Biochemist: This site on the sulfurtransferase TusA family protein has exposed hydrophobic side chains flanked by charges of both signs. How does an antibody Fv cover the former while accommodating the latter?

The target: MTSSSPSSSPPTSSSPGDELDIRGEVCPFTFVRTKLALESLPMGSVLRVITDHEPASRNIPRSATEWGQEVVAVAPLSPGIWAIDLRKRVR

The starting Fv: VH: EVQLVESGGSVVQPGRALRLSCAASGITFDYTLHYWVRQAPGKGLEWLGVIIVGTGTTYYADSVKGRFTISRDNSKNTLYLQMNSLRIEDTAVYYCAKLGGDDGSYTTGLDVWGQGTTVTVSS VL: QSVLTQPRSVSGSPGQSVTISCTGTSSDAAGRRLVSWYQQHPGKAPKFMIYDADKRDSGVPDRFSGSKSGNTASLIISGLQAEDEADYYCSSSISSRTYVFGGGTQLTVL

Predicted structure:
């Protein structure tokens, strides 16, 4: 006879545990700030980046991918504001 | 070729105002960050403020906040430093400079500098 | 509050190597990866030399190099020449809202 546990949830939650608000920043500082914040997090963490700089909604995902990190989502939050969710995959 | 040329430096009395200009050439004023930096005689470089030319947003060092204002005239490709309530310690060579990496590079260095313009505040 | 500390002066003889340090606080260690270096001769504007801690600007001789470790960035000048006698500044910024220079280092070539 085996006693099975209830089904397990995914190990990560649906909302990011860490958020970086970089509204008011422009390139290159949008990615500079993102890189520094993600580097400080444990492997597998998800960072949500909030920006009001439209080029960053393209440049941050591109640069994160080239760096070897995972782009989880890029979505508008409201007019002129984007959220970019990045998962740390490399150090 | 990118060039920056400062002008408007002079000898003025304390309490007076002075406007410096920085004429830019060979550069597009989109999302470019331009800086004002000064150097008092025998002293190091001091950051004064920045303008994000595309939006007109400005930030200032605490030492000059409230007295100095950075502005732009895009039709003349020119930036300005308005200096009010000048003090003897504002005596310096004033430089304008631009942030490098004009197409999405990660550099945060000031790659082009003007020759400087000298402000002397004395009674 | 970011502060970049440089030695006030360094010296070396022609042909030797010198190192100029630029040290921030431990909380500012990540910013050391984005250090720039400038050379300034008397009466002249600063000249952009090194960016991103270790990359040379175009036309800068390869005897100028940069490195970083922890809270410290370093400018290394090998094969020292008389014309290298100048003031050297580091700088760093991680935000469009501020910019920080080190206090400067006077290099004397003996």
């Amino acid at each position: 006879m085996t006693s099975s546990s209830p089904s397990s949830s995914p190990p990560t939650s649906s909302s990011p545990g860490d958020e970086l608000d970089i509204r008011g920043e422009v390139c290159p500082f949008t990615f500079v700030r993102t890189k520094l914040a993600l580097e400080s997090l444990p492997m597998g963490s998800v960072l949500r980046v909030i920006t009001d700089h439209e080029p960053a909604s393209r440049n941050i995902p591109r640069s994160a991918t080239e760096w070897g990190q995972e782009v989880v989502a890029v979505a508008p939050l409201s007019p002129g504001i984007w959220a970019i969710d990045l998962r740390k995959r490399v150090r | 070729e990118v060039q920056l040329v400062e002008s408007g430096g002079s000898v003025v009395q304390p309490g007076r105002a002075l406007r410096l200009s920085c004429a830019a050439s060979g550069i597009t004023f989109d999302y470019t960050l331009h800086y004002w930096v000064r150097q008092a005689p025998g002293k190091g470089l001091e950051w004064l403020g920045v303008i994000i030319v595309g939006t007109g947003t400005t930030y200032y060092a605490d030492s000059v906040k409230g007295r100095f204002t950075i502005s732009r005239d895009n039709s003349k490709n020119t930036l300005y430093l308005q200096m009010n309530s000048l003090r003897i310690e504002d005596t310096a060579v004033y430089y304008c400079a631009k942030l490098g990496g004009d197409d999405g590079s990660y550099t945060t260095g000031l790659d082009v500098w003007g020759q400087g313009t000298t402000v002397t505040v004395s009674s | 509050q970011s502060v970049l500390t440089q030695p006030r002066s360094v010296s070396g003889s022609p042909g030797q190597s010198v190192t100029i340090s630029c040290t921030g606080t431990s909380s500012d260690a990540a910013g050391r990866r984005l250090v720039s270096w400038y050379q300034q001769h008397p009466g002249k504007a600063p000249k952009f030399m090194i960016y991103d801690a270790d990359k040379r600007d175009s036309g800068v001789p390869d005897r100028f190099s940069g490195s970083k470790s922890g809270n410290t960035a370093s400018l290394i000048i090998s094969g020292l020449q008389a014309e290298d006698e100048a003031d050297y500044y580091c700088s760093s910024s991680i935000s469009s809202r501020t910019y920080v220079f080190g206090g400067g280092t006077q290099l004397t070539v003996l």

Structural biologist: The structures and binding effects here all come from computation, not measurement. Numbering is sequential along each chain, and residues not marked VH or VL are the target's. The reference is the best design so far, and only improvements are carried forward.

Biochemist: How does VL p.Ala53Val fare against the starting reference?

Structural biologist: About equally, by prediction. Neither side chain at this CDR-L2 position holds a target contact. VL Ser95 and Arg97 lose hydrogen bonds at no apparent cost.

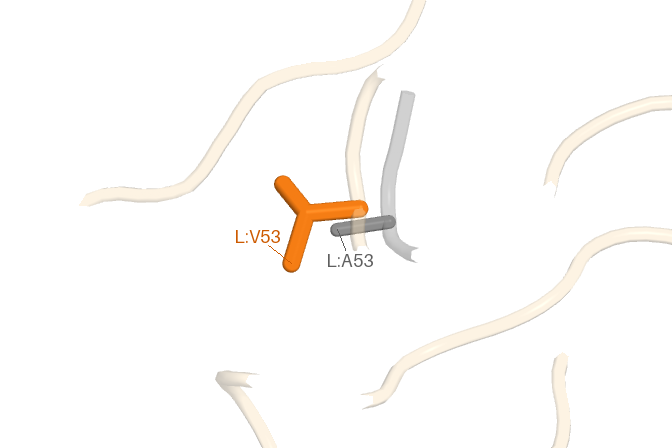
VL p.Ala53Val, with no target residue close enough to draw; close-ups show old side chains gray, new ones orange and target residues blue. Each close-up shows one of several predicted models, with close polar atoms joined by dashes; only those that persist from model to model count as bonds in the text.

Biochemist: Up, down or flat after VH p.Leu33Val?

Structural biologist: Predicted binding is down. The CDR-H1 leucine rests against target Val26 and Phe29, and the variant has no reliable pose. Valine may be too short to reach them.

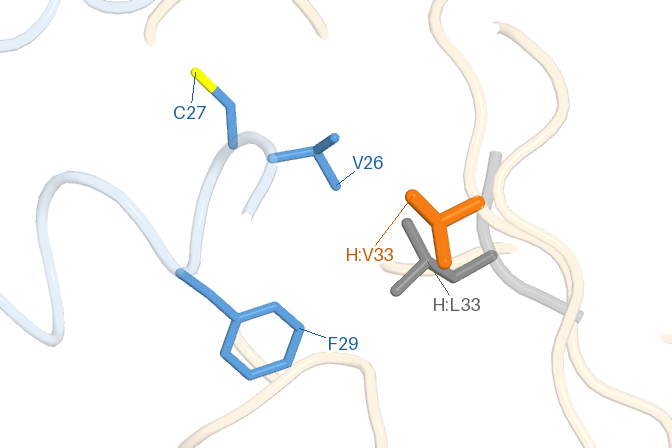
VH p.Leu33Val with target Val26, Cys27 and Phe29.

Biochemist: Does VH p.Tyr106Arg make a better or worse binder?

Structural biologist: Neither; the prediction stays comparable. The CDR-H3 tyrosine lies against target Phe31, while arginine only grazes Pro28, so the ring seems dispensable.

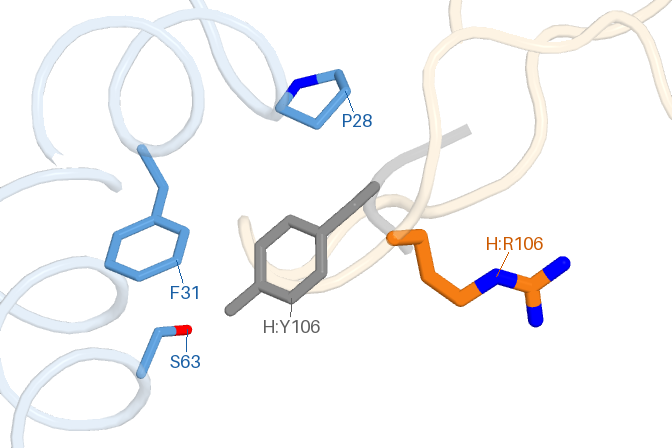
VH p.Tyr106Arg with target Pro28, Phe31 and Ser63.

Biochemist: Are VL p.Ala30Val, p.Arg33Tyr and p.Ser95Met together expected to increase affinity?

Structural biologist: No, a decrease is expected. The original residues respectively touch target Leu36, form a salt bridge with Glu39 and hydrogen-bond to Glu25. Losing polar partners may hurt, but the variant's placement is uncertain and no change is isolated.

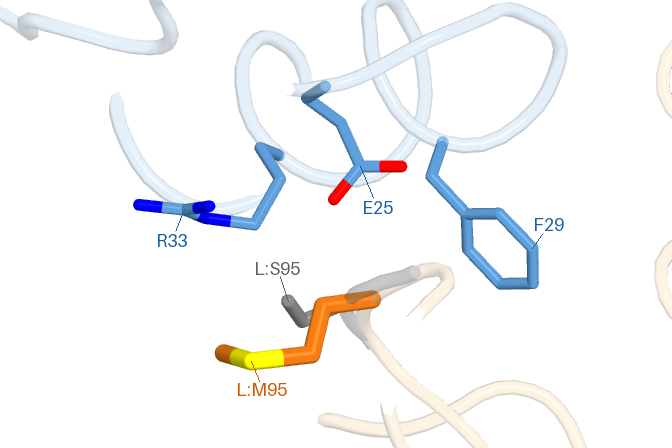
VL p.Ser95Met with target Glu25, Phe29 and Arg33.

Biochemist: Would VH p.Tyr31Glu and p.Tyr106Pro with VL p.Leu34Phe and p.Ser96Val bind better or worse?

Structural biologist: Better, by prediction, making this the reference. In CDR-L1, VL Phe34 reaches target Leu36 as well as Val32. In CDR-L3, VL Val96 gives up serine's side-chain hydrogen bond to Glu25, keeps the backbone one, and nestles against Glu25, Val26 and Phe29. The VH positions lose contact with His53 and Phe31. Broader nonpolar coverage plausibly outweighs that, though credit belongs to the set.

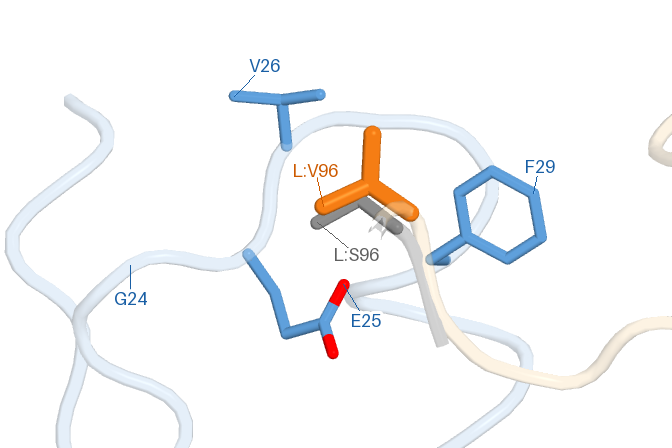
VL p.Ser96Val with target Gly24, Glu25, Val26 and Phe29.

Biochemist: Is VL p.Val35Ile beneficial, detrimental or neutral?

Structural biologist: Neutral in the model. Neither residue engages the target, so the extra carbon has no evident role.

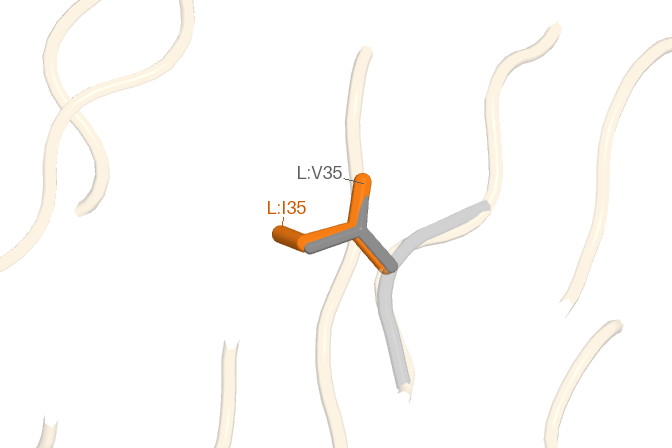
VL p.Val35Ile, with no target residue close enough to draw.

Biochemist: How do VH p.Tyr35Met and p.Asp103Glu fare with VL p.Ala30Leu and p.Val96Leu?

Structural biologist: Far worse, by prediction, with no dependable pose. In the reference, VH Tyr35 brushes target Phe29 and VH Asp103 has no stable partner. VL Ala30 and Val96 already touch the target, so leucines might crowd it, but the cause is unresolved.

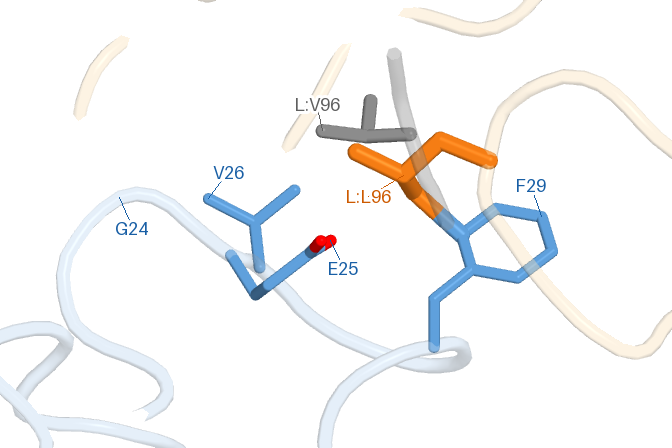
VL p.Val96Leu with target Gly24, Glu25, Val26 and Phe29.

Biochemist: Which way does binding go with VH p.Tyr59Glu, VH p.Asp103His and VL p.Arg33Phe?

Structural biologist: Sharply down in the prediction, and the pose is uncertain. VH Tyr59 only skims target Gly24 beforehand. An aromatic at VL 33 again features in a losing combination, perhaps suiting the nearby charges poorly, but it is never tested alone.

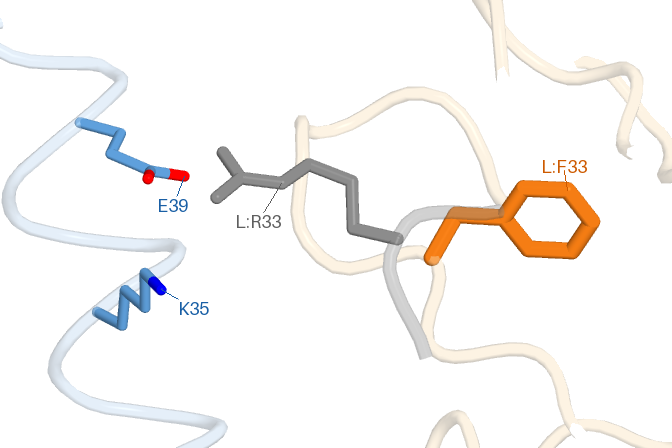
VL p.Arg33Phe laid onto the earlier design's pose, with target Lys35 and Glu39.

Biochemist: Does VH p.Leu33Arg give a better or worse binder?

Structural biologist: A far worse one is predicted, with no convincing placement. Arginine would bring a long, charged side chain where leucine meets target Val26. Since valine also loses, both fit and hydrophobicity probably matter.

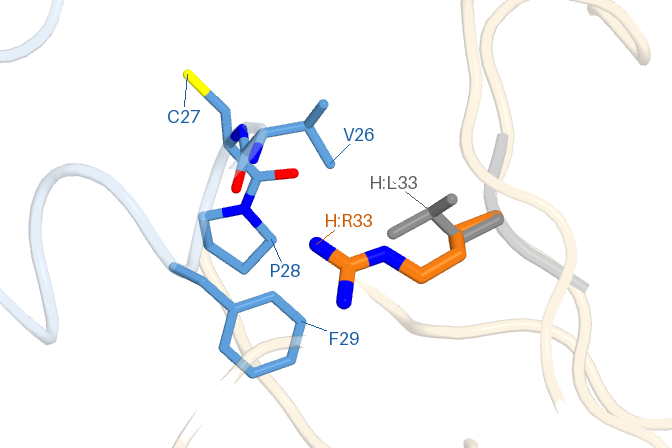
VH p.Leu33Arg laid onto the earlier design's pose, with target Val26, Cys27, Pro28 and Phe29.

Biochemist: Should affinity rise with VH p.Thr107Ser, VH p.Thr108Tyr and VL p.Phe34Ser?

Structural biologist: No, a large fall is expected, and the variant cannot be placed reliably. Tyrosine may be too bulky where VH Thr108 meets target Phe29, while serine removes the VL ring covering Val32 and Leu36. Either could contribute.

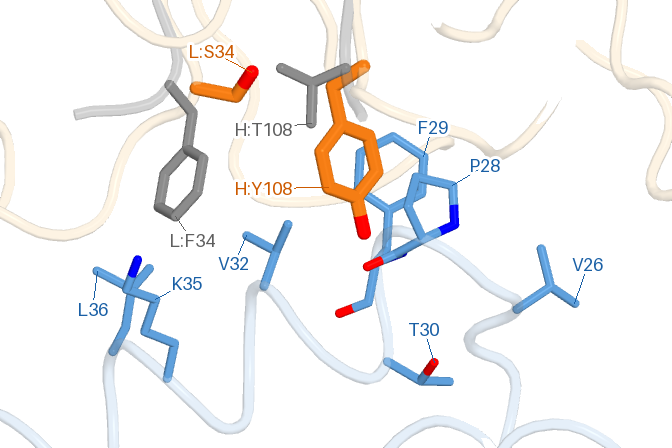
VH p.Thr108Tyr and VL p.Phe34Ser laid onto the earlier design's pose, with target Pro28, Phe29, Val32 and Leu36.

Biochemist: Would VH p.Gly101Asp bind better or worse than the reference?

Structural biologist: Better, as modelled, so it is kept. Neither residue holds a target contact, although VH Leu33 regains its contact with Phe29. Replacing glycine might restrain CDR-H3, but the contacts offer no direct explanation.

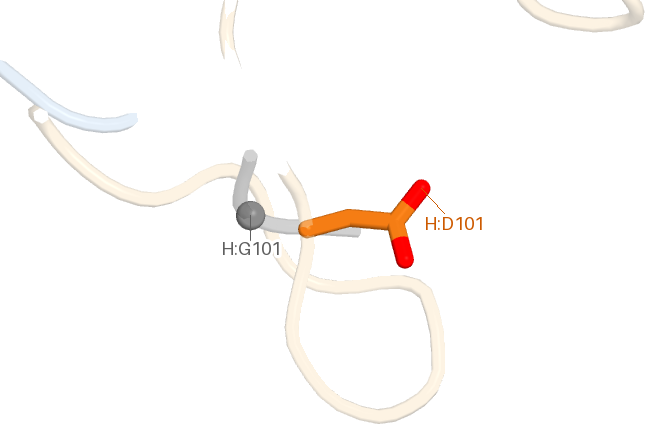
VH p.Gly101Asp, with no target residue close enough to draw.

Biochemist: Which label fits VL p.Arg33Glu: beneficial, detrimental or neutral?

Structural biologist: Beneficial by prediction, and it joins the reference. The arginine by now lacks its bridge to target Glu39 and sits near the similarly positive Lys35. Glutamate forms a salt bridge with that lysine, which apparently outweighs its own proximity to Glu39.

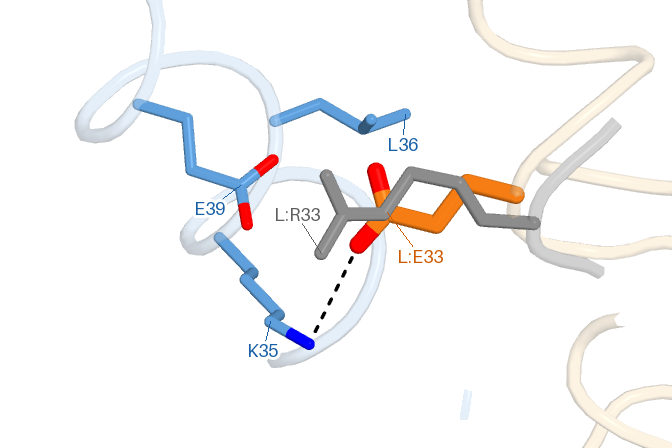
VL p.Arg33Glu with target Lys35, Leu36 and Glu39.

Biochemist: How do VH p.Tyr35Asn and p.Ile52Gly fare with VL p.Phe34Leu and p.Ser95Pro?

Structural biologist: Far worse in the model, without a trustworthy pose. Glycine removes the CDR-H2 side chain against target Val26, proline removes the hydroxyl that bonds to Glu25, and two aromatic rings go. Their separate costs are unknown.

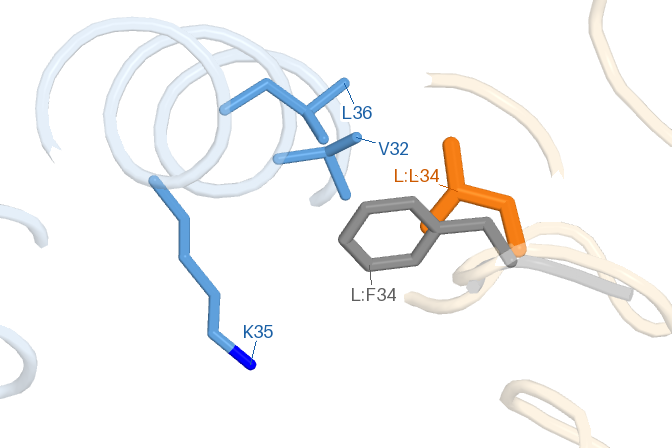
VL p.Phe34Leu laid onto the earlier design's pose, with target Val32, Lys35 and Leu36.

Biochemist: Up, down or flat for VH p.Leu99Gln?

Structural biologist: Flat, as computed. Leucine's packing against target Pro28 and Phe29 gives way to a hydrogen bond with the Cys27 backbone, which may compensate. VH Pro106 also gains contact with Cys27. Leucine stays.

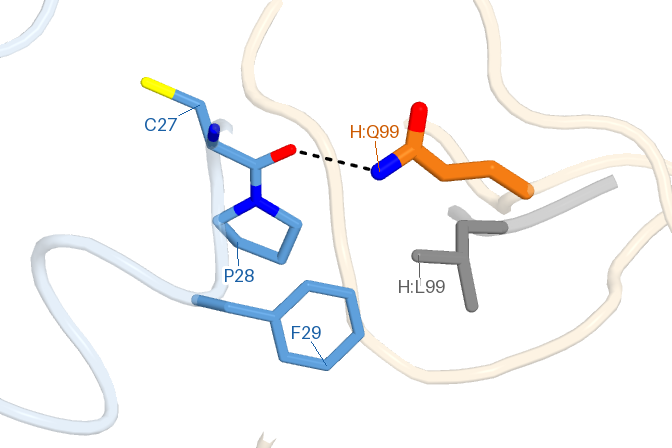
VH p.Leu99Gln with target Cys27, Pro28 and Phe29.

Biochemist: Is the binder better or worse with VH p.Thr107Ser alone?

Structural biologist: Neither; predicted binding is comparable. Both residues just graze target Pro28, so the methyl group seems unimportant.

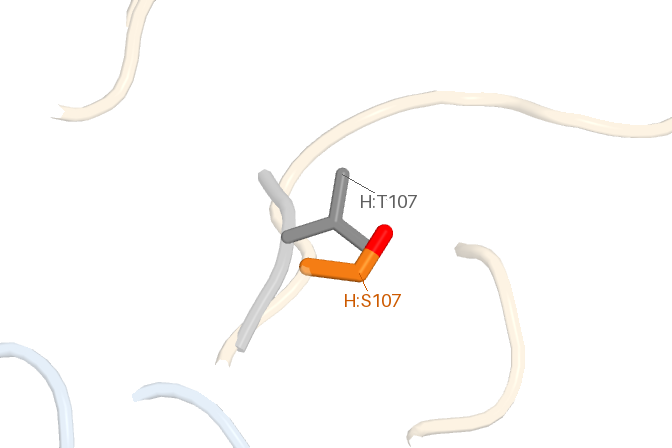
VH p.Thr107Ser, with no target residue close enough to draw.

Biochemist: Is higher affinity expected from VH p.Gly104Tyr and p.Thr108Ile with VL p.Phe34Leu and p.Ser95Asp?

Structural biologist: No, much lower affinity is expected. VH Tyr104 reaches target Glu66, and VH Ile108 adds Pro28 and Val32 to its Phe29 contact. But VL Leu34 loses Leu36, and VL Asp95 puts a negative charge by Glu25 in place of a hydrogen bond. The salt bridges from VL Glu33 to Lys35 and VL Arg97 to Glu25 also disappear. The VL losses plausibly outweigh the added packing.

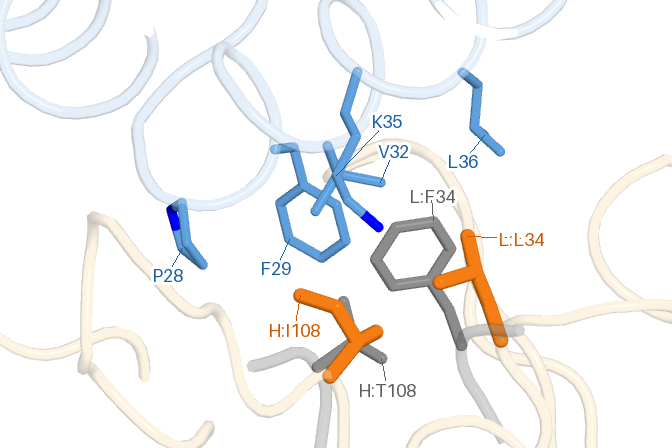
VH p.Thr108Ile and VL p.Phe34Leu with target Pro28, Phe29, Val32, Lys35 and Leu36.

Biochemist: Would VH p.Asp102Tyr, p.Thr107Ser and p.Thr108Val bind better or worse?

Structural biologist: Better, by prediction, and all three enter the reference. Where aspartate has no steady partner, VH Tyr102 lies against target Cys27, Pro28 and Asn59 and hydrogen-bonds to Ser63. VH Val108 keeps the Phe29 contact with a nonpolar side chain of threonine's size. The serine is neutral alone, which points to the other two without separating them.

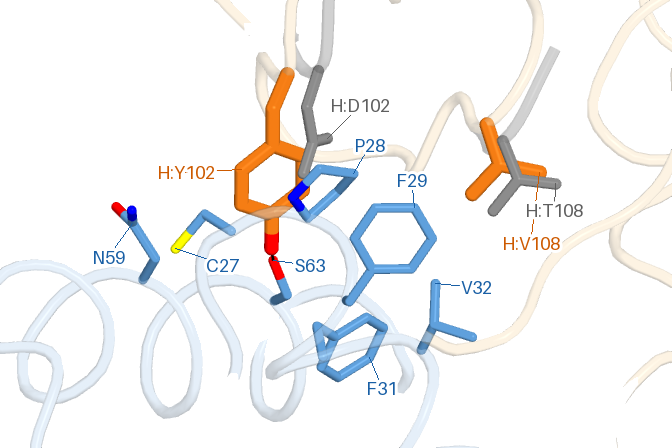
VH p.Asp102Tyr and p.Thr108Val with target Cys27, Pro28, Phe29, Asn59 and Ser63.

Biochemist: Beneficial, detrimental or neutral for VH p.Gly100Ile?

Structural biologist: Predicted neutral. Neither residue makes a lasting target contact, and small shifts in VL contacts bring no net gain. Glycine stays.

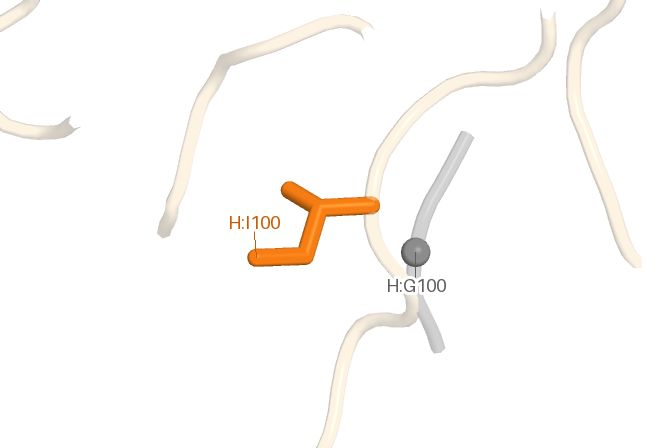
VH p.Gly100Ile, with no target residue close enough to draw.

Biochemist: Which design is best overall?

Structural biologist: The one carrying VH Glu31, Asp101, Tyr102, Pro106, Ser107 and Val108 with VL Glu33, Phe34 and Val96. It is predicted to bind far better than the start, with a confidently modelled interface.

Its sequence: VH: EVQLVESGGSVVQPGRALRLSCAASGITFDETLHYWVRQAPGKGLEWLGVIIVGTGTTYYADSVKGRFTISRDNSKNTLYLQMNSLRIEDTAVYYCAKLGDYDGSPSVGLDVWGQGTTVTVSS VL: QSVLTQPRSVSGSPGQSVTISCTGTSSDAAGREFVSWYQQHPGKAPKFMIYDADKRDSGVPDRFSGSKSGNTASLIISGLQAEDEADYYCSSSISVRTYVFGGGTQLTVL

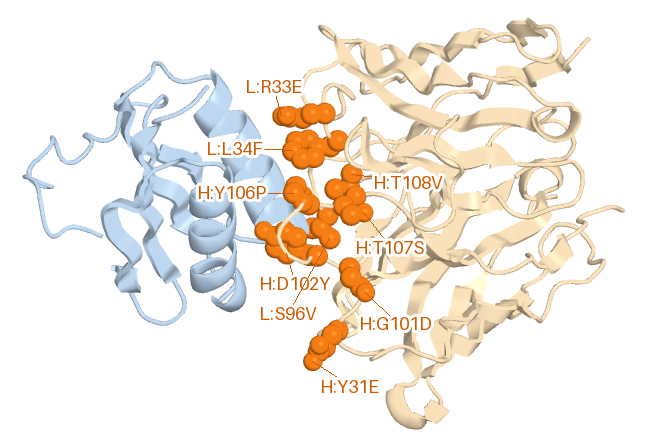
The final complex, target pale blue and binder pale orange, with side chains that differ from the start as orange spheres.

Biochemist: So what does this target want from a binder?

Structural biologist: The predictions favor well-fitted nonpolar cover for target Val26, Pro28 and Phe29, supplied by VH Leu33, Ile52, Leu99 and Val108 with VL Val96, though VH 99 tolerates glutamine. VL Phe34 and Ile94 cover Val32 and Leu36, and VH Tyr102 offers a ring to Pro28 and a hydroxyl to Ser63. At the edges, they favor an acid at VL 33 for Lys35, with VL Ser95 and Arg97 meeting Glu25.

They disfavor shortening VH Leu33 or making it positive. Less certainly, since these changes only come in combinations, they argue against shrinking VL Phe34, replacing VL Ser95, putting an aromatic at VL 33 or VH 108, and enlarging VL Ala30 or Val96.